The target was a DUF7683 domain-containing protein from Chryseobacterium: MKIVRVIEEFRKEDDYLVKEYILNIDPEKILATLDDLILSDDDYPDEIYDSYFLSKSQLKKLVPFMTEGINPNMDKFIYQLSCYEDNG

The starting binder was this nanobody, numbered sequentially along its chain: QVQLVESGGGLVQAGGSLRLSCVVSGSYSSPDKMGWYRQAPGKQRELVAAIYRRGLERYVDSVKGRFTISKDNAKKTVYLQMNSLKPEDTADYFCNLKALLLGLGDVWGQGTQVTVSS

Folding the sequences together gives this model.
């Protein structure tokens, strides 16, 4: 099982997912990088499967782990840390 | 407004099967997570299974291999197929959804009771 970590970019107007940015990062590094991240009660530190809103500061900290650049627009978009399983 | 209605609970002998359904009413975008939680008398509510927007599934260890979560987006329904039921699975089962973009932290159903007799 391989977990793909992403930043999801949603348009505030209609919550449409307009883009996702792939992160090359694992749970240990997520927690080390985002030291202000509060996990859901049932989301374990070695999993981090839930979605979490990202602040502009948190986005900037994740840039070194991104495969492509991001130019955040916090006025028009909402950003979430998320993941999915790649079975292929 | 979003409401969750569970069904499919009941009394079953150990080793039997049940299928729980949770129908979501209301108009909204696809949720980040839908799940089944359970609570036995005198115990804290625990996650049983979850399915995320992109299809990732998660199960508590005690139900792995026995329970399967699935969803039908067209029917706005999430299911929990429970096989090889044990008396320790006896609990009130609650459907839950989380939709951060709608400002919905956790939305809960009223629950459906599952009782597994030995």
């Amino acid at each position: 099982m391989k977990i793909v970590r992403v930043i999801e970019e949603f348009r505030k107007e209609d919550d449409y997912l307009v883009k996702e940015y792939i992160l090359n990062i694992d749970p240990e590094k997520i927690l080390a990088t985002l030291d202000d991240l509060i996990l859901s009660d049932d989301d374990y530190p070695d999993e981090i499967y839930d979605s979490y809103f990202l602040s502009k500061s948190q986005l900037k900290k994740l840039v070194p782990f991104m495969t492509e650049g991001i130019n955040p627009n916090m006025d028009k978009f909402i950003y979430q840390l998320s993941c999915y399983e790649d079975n292929g | 407004q979003v409401q969750l209605v569970e069904s499919g609970g009941g009394l079953v002998q150990a080793g039997g099967s049940l299928r729980l359904s949770c129908v979501v009413s209301g108009s909204y975008s696809s949720p980040d997570k839908m799940g089944w939680y359970r609570q036995a008398p005198g115990k804290q509510r625990e996650l049983v299974a979850a399915i995320y927007r992109r299809g990732l599934e998660r199960y508590v260890d005690s139900v792995k291999g026995r329970f399967t979560i699935s969803k039908d987006n067209a029917k706005k329904t999430v299911y929990l197929q429970m096989n090889s039921l044990k008396p320790e699975d006896t609990a009130d089962y609650f459907c839950n959804l989380k939709a951060l973009l709608l400002g919905l932290g956790d939305v809960w159903g009223q629950g459906t009771q599952v009782t597994v007799s030995s």

Everything we say here about structures and binding comes from computed predictions, not measurements.

## Variant 1: R58E

With R58E, predicted binding weakened. The original arginine, in the binder's CDR2 loop, made a salt bridge with target E47, hydrogen-bonded to the backbone of target D42 and rested against target Y49. Glutamate kept only the Y49 contact and brought a negative charge close to E47, so repulsion was a likely cause. We stayed with the starting design.

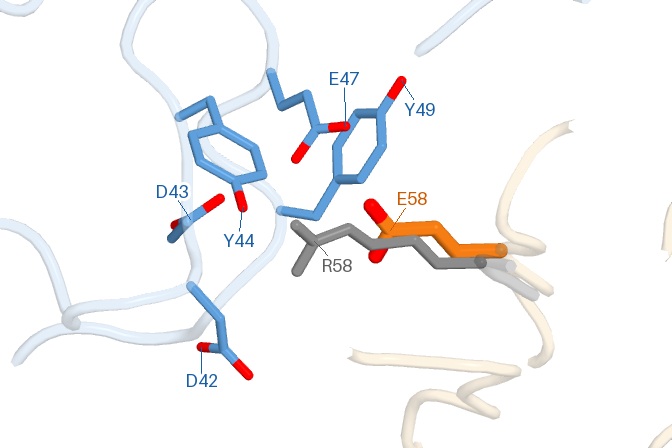
Here is R58E near target D42, E47 and Y49, with the old side chain in gray, the new one in orange and target residues in blue. The close-ups each come from a single predicted structure, whose polar contacts are dashed; the text counts only contacts that most of the models share.

## Variant 2: Y52G and R58V

The variant with Y52G and R58V seemed, in the predictions, to bind far less strongly than the starting design. Binder Y52, also in CDR2, had lain against target Y49 and D50 and hydrogen-bonded to D50. The variant could not be placed reliably on the target, leaving no new contacts to inspect. Removing two large side chains may have stripped away too much interface.

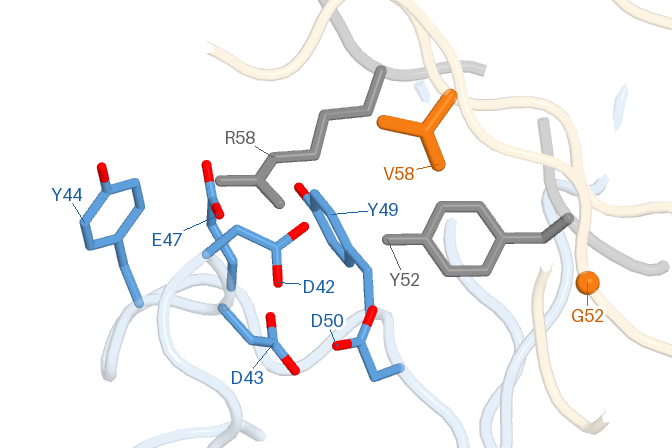
Y52G and R58V appear with target D42, E47, Y49 and D50.

## Variant 3: S29K and K98N

With S29K and K98N, the binder's modelled grip on the target got worse. Position 29, in CDR1, made no lasting target contact as either serine or lysine. In CDR3, K98 had formed a salt bridge with target D50, and the shorter, neutral asparagine offered nothing in its place. That loss was a plausible explanation, although neither mutation was tried alone.

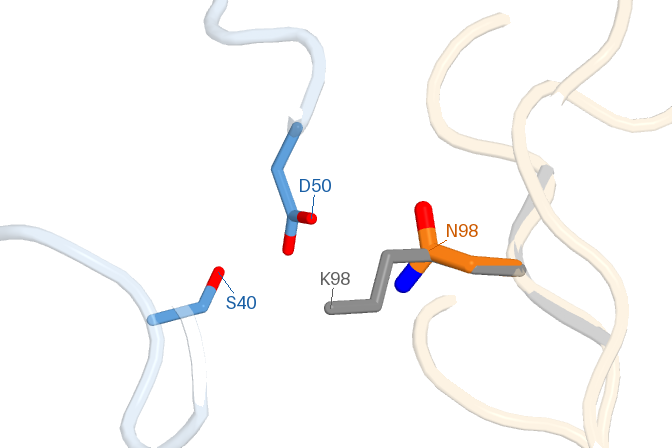
K98N is shown beside target S40 and D50.

## Variant 4: M34E

With M34E, the prediction was that the binder might well bind just as before. Neither methionine nor glutamate at this CDR1 position engaged the target consistently, which may be why so different a side chain mattered so little. The mutation was not kept.

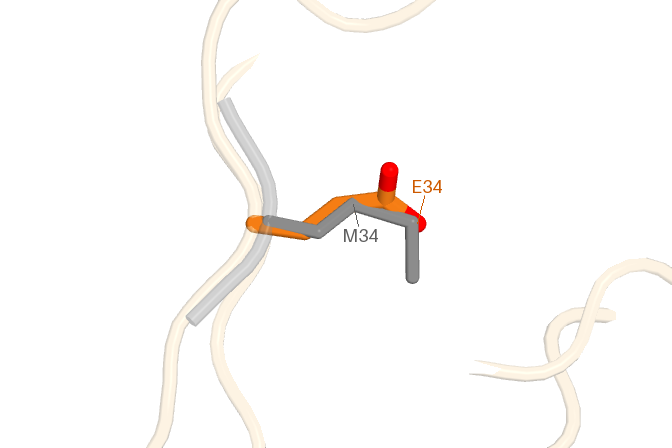
This is M34E, with no target residue near enough to draw.

## Variant 5: L56V

Introducing L56V decreased the binder's predicted affinity. This CDR2 leucine sat against target Y49, and valine touched both Y49 and target Y84. Elsewhere, though, target D50 lost its salt bridge with binder K33 and its hydrogen bond with binder Y52. Perhaps the shorter, beta-branched side chain changed how the binder settled onto the target.

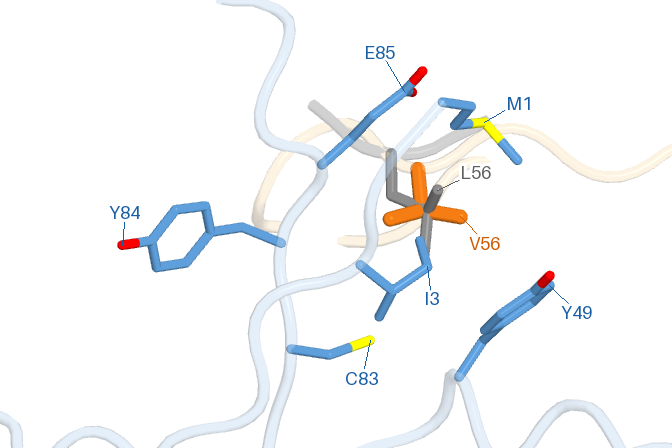
L56V appears among target I3, Y49 and Y84.

## Variant 6: R53A

As long as it carried R53A, the binder was expected to underperform the starting design. R53, in CDR2, had made a salt bridge with target E8, whereas alanine made no stable contact. Binder D32 also came away from target S51. Losing the charge pair probably accounted for some of the decline.

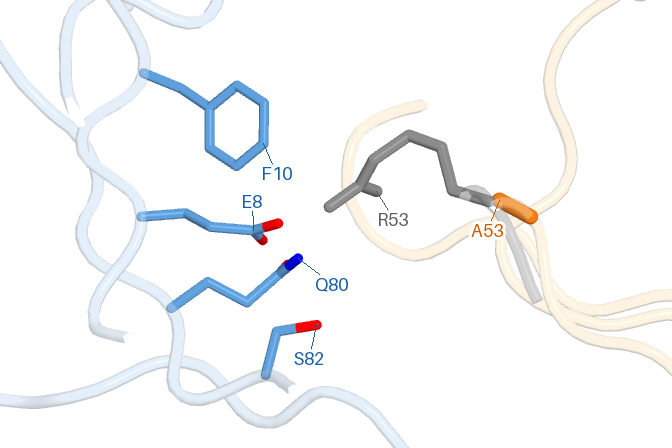
R53A is shown with target E8, F10, Q80 and S82.

## Variant 7: R53Y

With R53Y, computed binding weakened as well. Tyrosine only grazed target E8, where arginine had formed its salt bridge. Since both a small and a large neutral side chain fell short, the position appeared to need positive charge more than bulk.

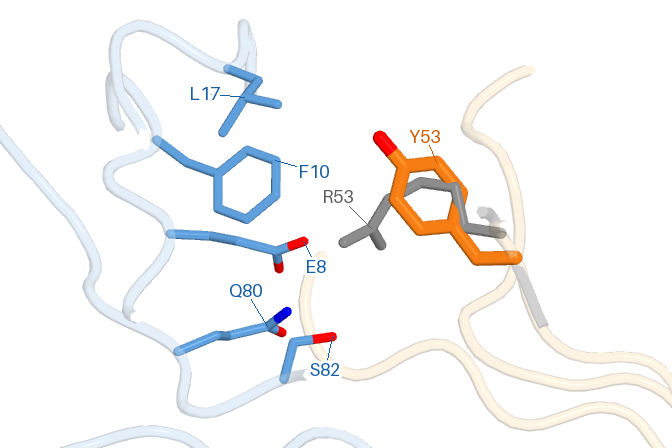
R53Y is shown with target E8, F10 and L17.

## Variant 8: S29N and L102D

The variant with S29N and L102D was predicted to bind about as strongly as the starting design. In CDR1, asparagine reached target D15, which serine had not, and binder L101 gained contact with target Q80. In CDR3, however, a leucine that had merely brushed D15 became an aspartate, putting like charges together. Gains and costs may have cancelled, and neither mutation went forward.

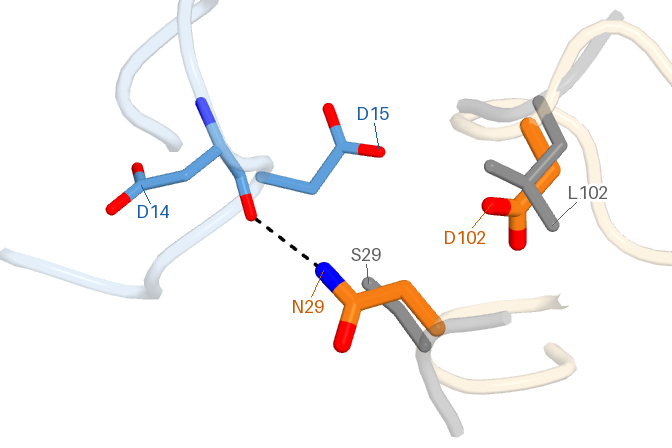
S29N and L102D appear beside target D14 and D15.

## Variant 9: D32E, R58D and L101F

With D32E, R58D and L101F, the modelled binder gripped the target less well. In CDR1, position 32 went from touching target S51 to hydrogen-bonding with it. In CDR3, L101 had contacted target F10, D15 and I78; phenylalanine traded I78 for target F53 and Q80, while binder L100 lost its hold on target S51 and F53.

Aspartate at binder position 58 kept only the packing with target Y49 and, like the earlier glutamate, set an acid beside target E47. Repulsion was again a suspect, but the three effects could not be separated.

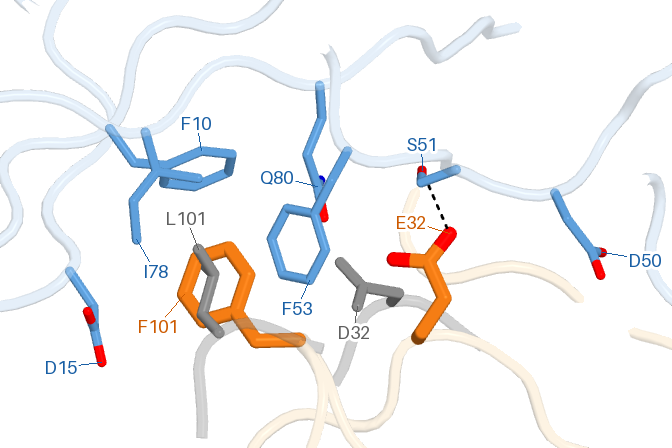
D32E and L101F are shown with target F10, D15, S51, F53 and Q80.

## Variant 10: S29G and A99F

With S29G and A99F, the predictions suggested more avid binding. Neither position, in CDR1 and CDR3 respectively, held a steady contact with the target before or after. Elsewhere, binder L100 gained packing against the target's Y52, and binder D32 lost its packing against target S51. The contacts did not clearly explain the gain, though a change in loop shape was possible. Both mutations were carried forward in the best design so far.

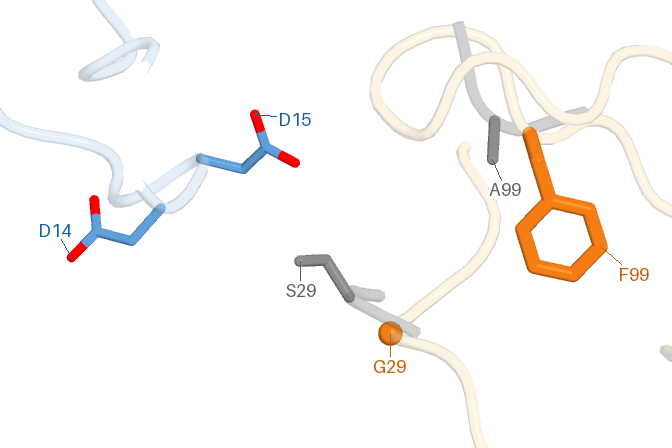
S29G and A99F appear with target D14 and D15.

## Variant 11: R54P

Introducing R54P sharply decreased predicted affinity. In the best design so far, this CDR2 arginine formed salt bridges with target E8 and E20 and leaned on target Y84. With proline, no trustworthy bound arrangement emerged. Proline has no charge and restricts the backbone, so it may have both removed those interactions and distorted the loop.

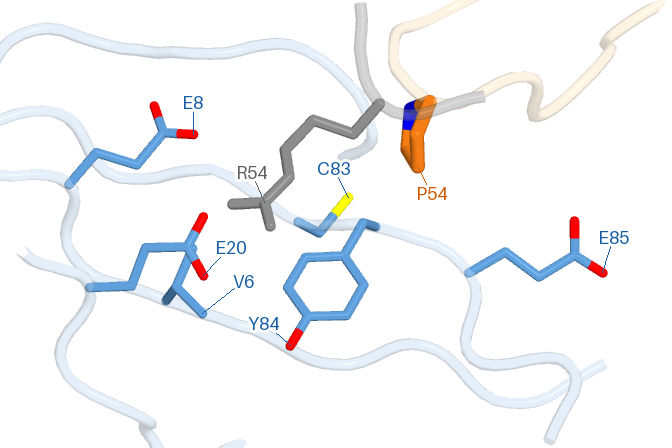
R54P is shown with target E8, E20 and Y84.

## Variant 12: G29F and E57T

With G29F and E57T included, the binder was expected to fall far behind the best design so far. Neither position 29 nor position 57, in CDR2, touched the target consistently in either form. Binder L100 let go of target Y52, yet binder R58 gained salt bridges with target D42 and D43, and binder K33 gained packing against target D50. These contacts did not account for so large a drop.

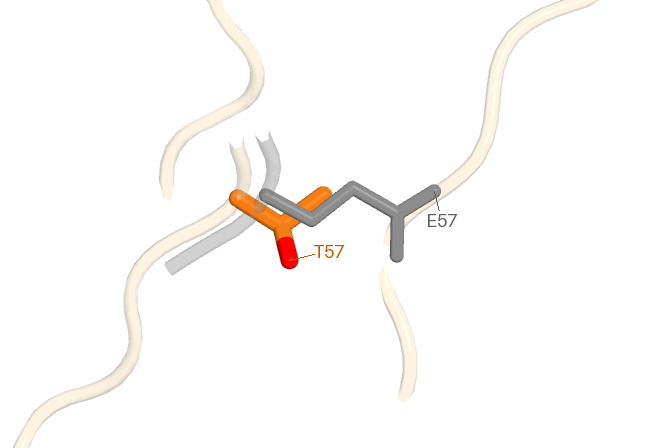
This is E57T, with no target residue close enough to show.

## Variant 13: D32T and L101W

With D32T and L101W, predicted binding declined. Binder D32 had only skimmed target S51 and Q80; threonine pressed against S51 and hydrogen-bonded to target D50. Tryptophan kept leucine's contacts with target F10, D15 and I78 and added a hydrogen bond to D15, while binder R54 and L56 reached target C83. But D50 lost its salt bridge with binder K33 and its hydrogen bond with binder Y52, as it had with L56V. That disruption may have outweighed the additions.

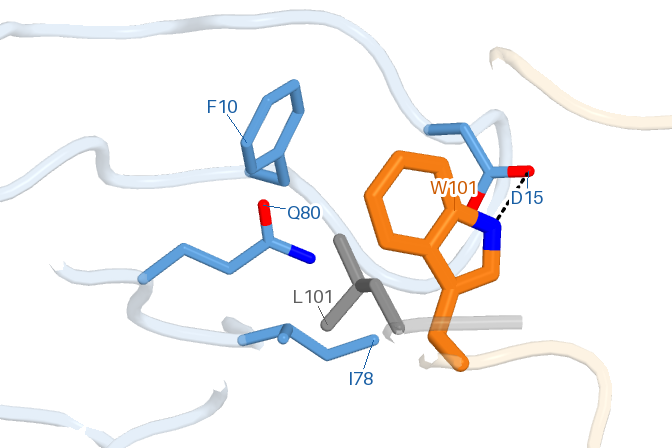
L101W appears with target F10, D15, I78 and Q80, with the old binder laid onto the new pose.

## Variant 14: K33R

The K33R variant seemed, by computation, to bind less strongly than the best design so far. Lysine and arginine at this CDR1 position both made salt bridges with target D42 and D50, so the contacts left the result unexplained. Possibly arginine's broader tip fitted less comfortably between the two acids.

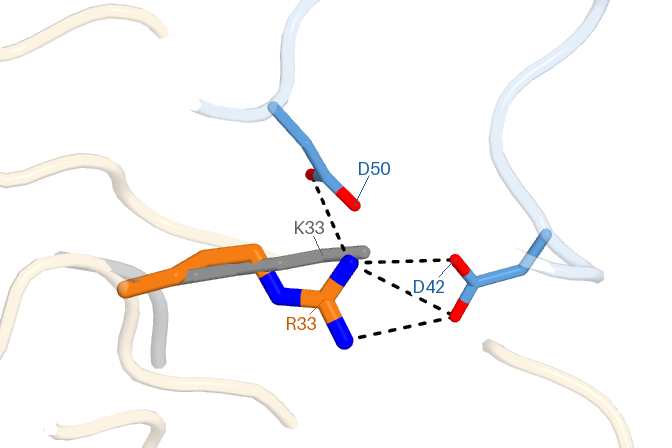
K33R is shown with target D42 and D50.

## Variant 15: L101R

With L101R, the binder was predicted to grip the target far better. Arginine preserved leucine's packing with target F10, D15 and I78 and extended it to target F53 and Q80. It also formed a salt bridge with D15 and a hydrogen bond to Q80, while binder K33 gained packing against target D50.

Why might arginine have suited this patch? Its long stem could lie along the hydrophobic residues while its charged tip met the polar ones. This single mutation earned the credit, and it joined the best design so far.

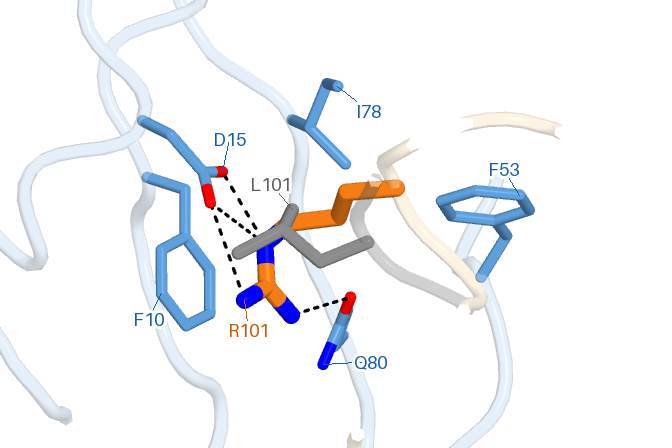
L101R appears among target F10, D15, F53, I78 and Q80.

## Variant 16: L56F, F99N and R101L

With L56F, F99N and R101L, the predictions pointed to far less avid binding. Phenylalanine at 56 stayed on target Y49 but exchanged target I3 for M1 and E85. Position 99 still had no regular target partner. Returning to leucine at 101 gave up the salt bridge with target D15 and the contacts with target F53 and Q80. Binder R54 also lost its salt bridge with target E8, and binder L100 its packing with Q80. Given the previous variant, the reversal at 101 probably explained much of the fall.

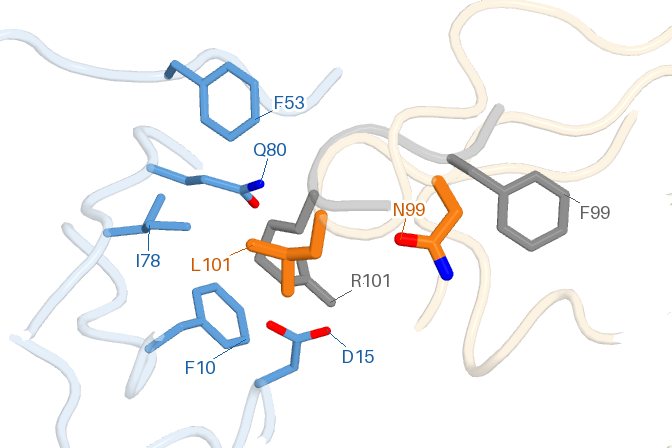
R101L and F99N are shown with target F10, D15, F53, I78 and Q80.

## Variant 17: E57T, R58N and L102S

Introducing E57T, R58N and L102S increased predicted affinity over the best design so far. Asparagine at 58 stayed against target Y49 and replaced the salt bridge to target E47 with a hydrogen bond, giving up arginine's contacts with target D42 and Y44. Positions 57 and 102 had no persistent target contacts before or after, and binder Y52 lost its hydrogen bond to target D50. The contacts offered no clear reason for the gain, but position 58 evidently could do without a positive charge here. All three mutations were kept.

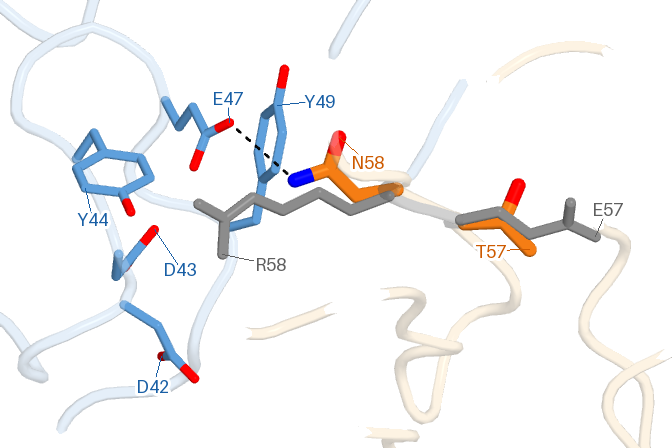
R58N and E57T appear with target D42, Y44, E47 and Y49.

## What the target wants from a binder

The best design overall carried S29G, E57T, R58N, A99F, L101R and L102S. It was predicted to bind far better than the starting nanobody, through a confidently modelled interface.

Its sequence was: QVQLVESGGGLVQAGGSLRLSCVVSGSYGSPDKMGWYRQAPGKQRELVAAIYRRGLTNYVDSVKGRFTISKDNAKKTVYLQMNSLKPEDTADYFCNLKFLRSGLGDVWGQGTQVTVSS

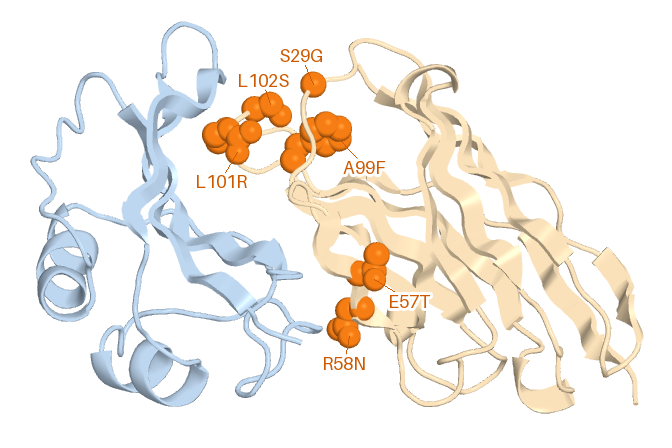
Here is the whole final complex, with the target in pale blue, the binder in pale orange and the side chains that differ from the start as orange spheres.

So what did the predictions favor? Above all, they favored positive side chains facing the target's acids: binder K33 at target D42 and D50, K98 at target D50, R53 at target E8, and R54 at target E8 and E20. The clearest gain came from arginine at binder position 101, which paired with target D15 while packing against target F10, I78 and Q80.

Around those charges, the favored design used aromatic and leucine side chains. Binder Y52 and L56 covered target Y49, framework residues Y37 and L47 met target D42, and binder L100 lay across target S51, Y52, F53 and Q80. At binder position 58, a hydrogen-bond donor for target E47 appeared sufficient. Binder G29, T57, F99 and S102 arrived in combinations and lacked steady target contacts, so their individual value remained unknown.

The predictions argued against an acid at binder position 58, neutral replacements at 53, proline at 54 and, less certainly, shrinking 52 or 98. Even the conservative mutations K33R and L56V were disfavored, suggesting that side-chain shape mattered alongside charge.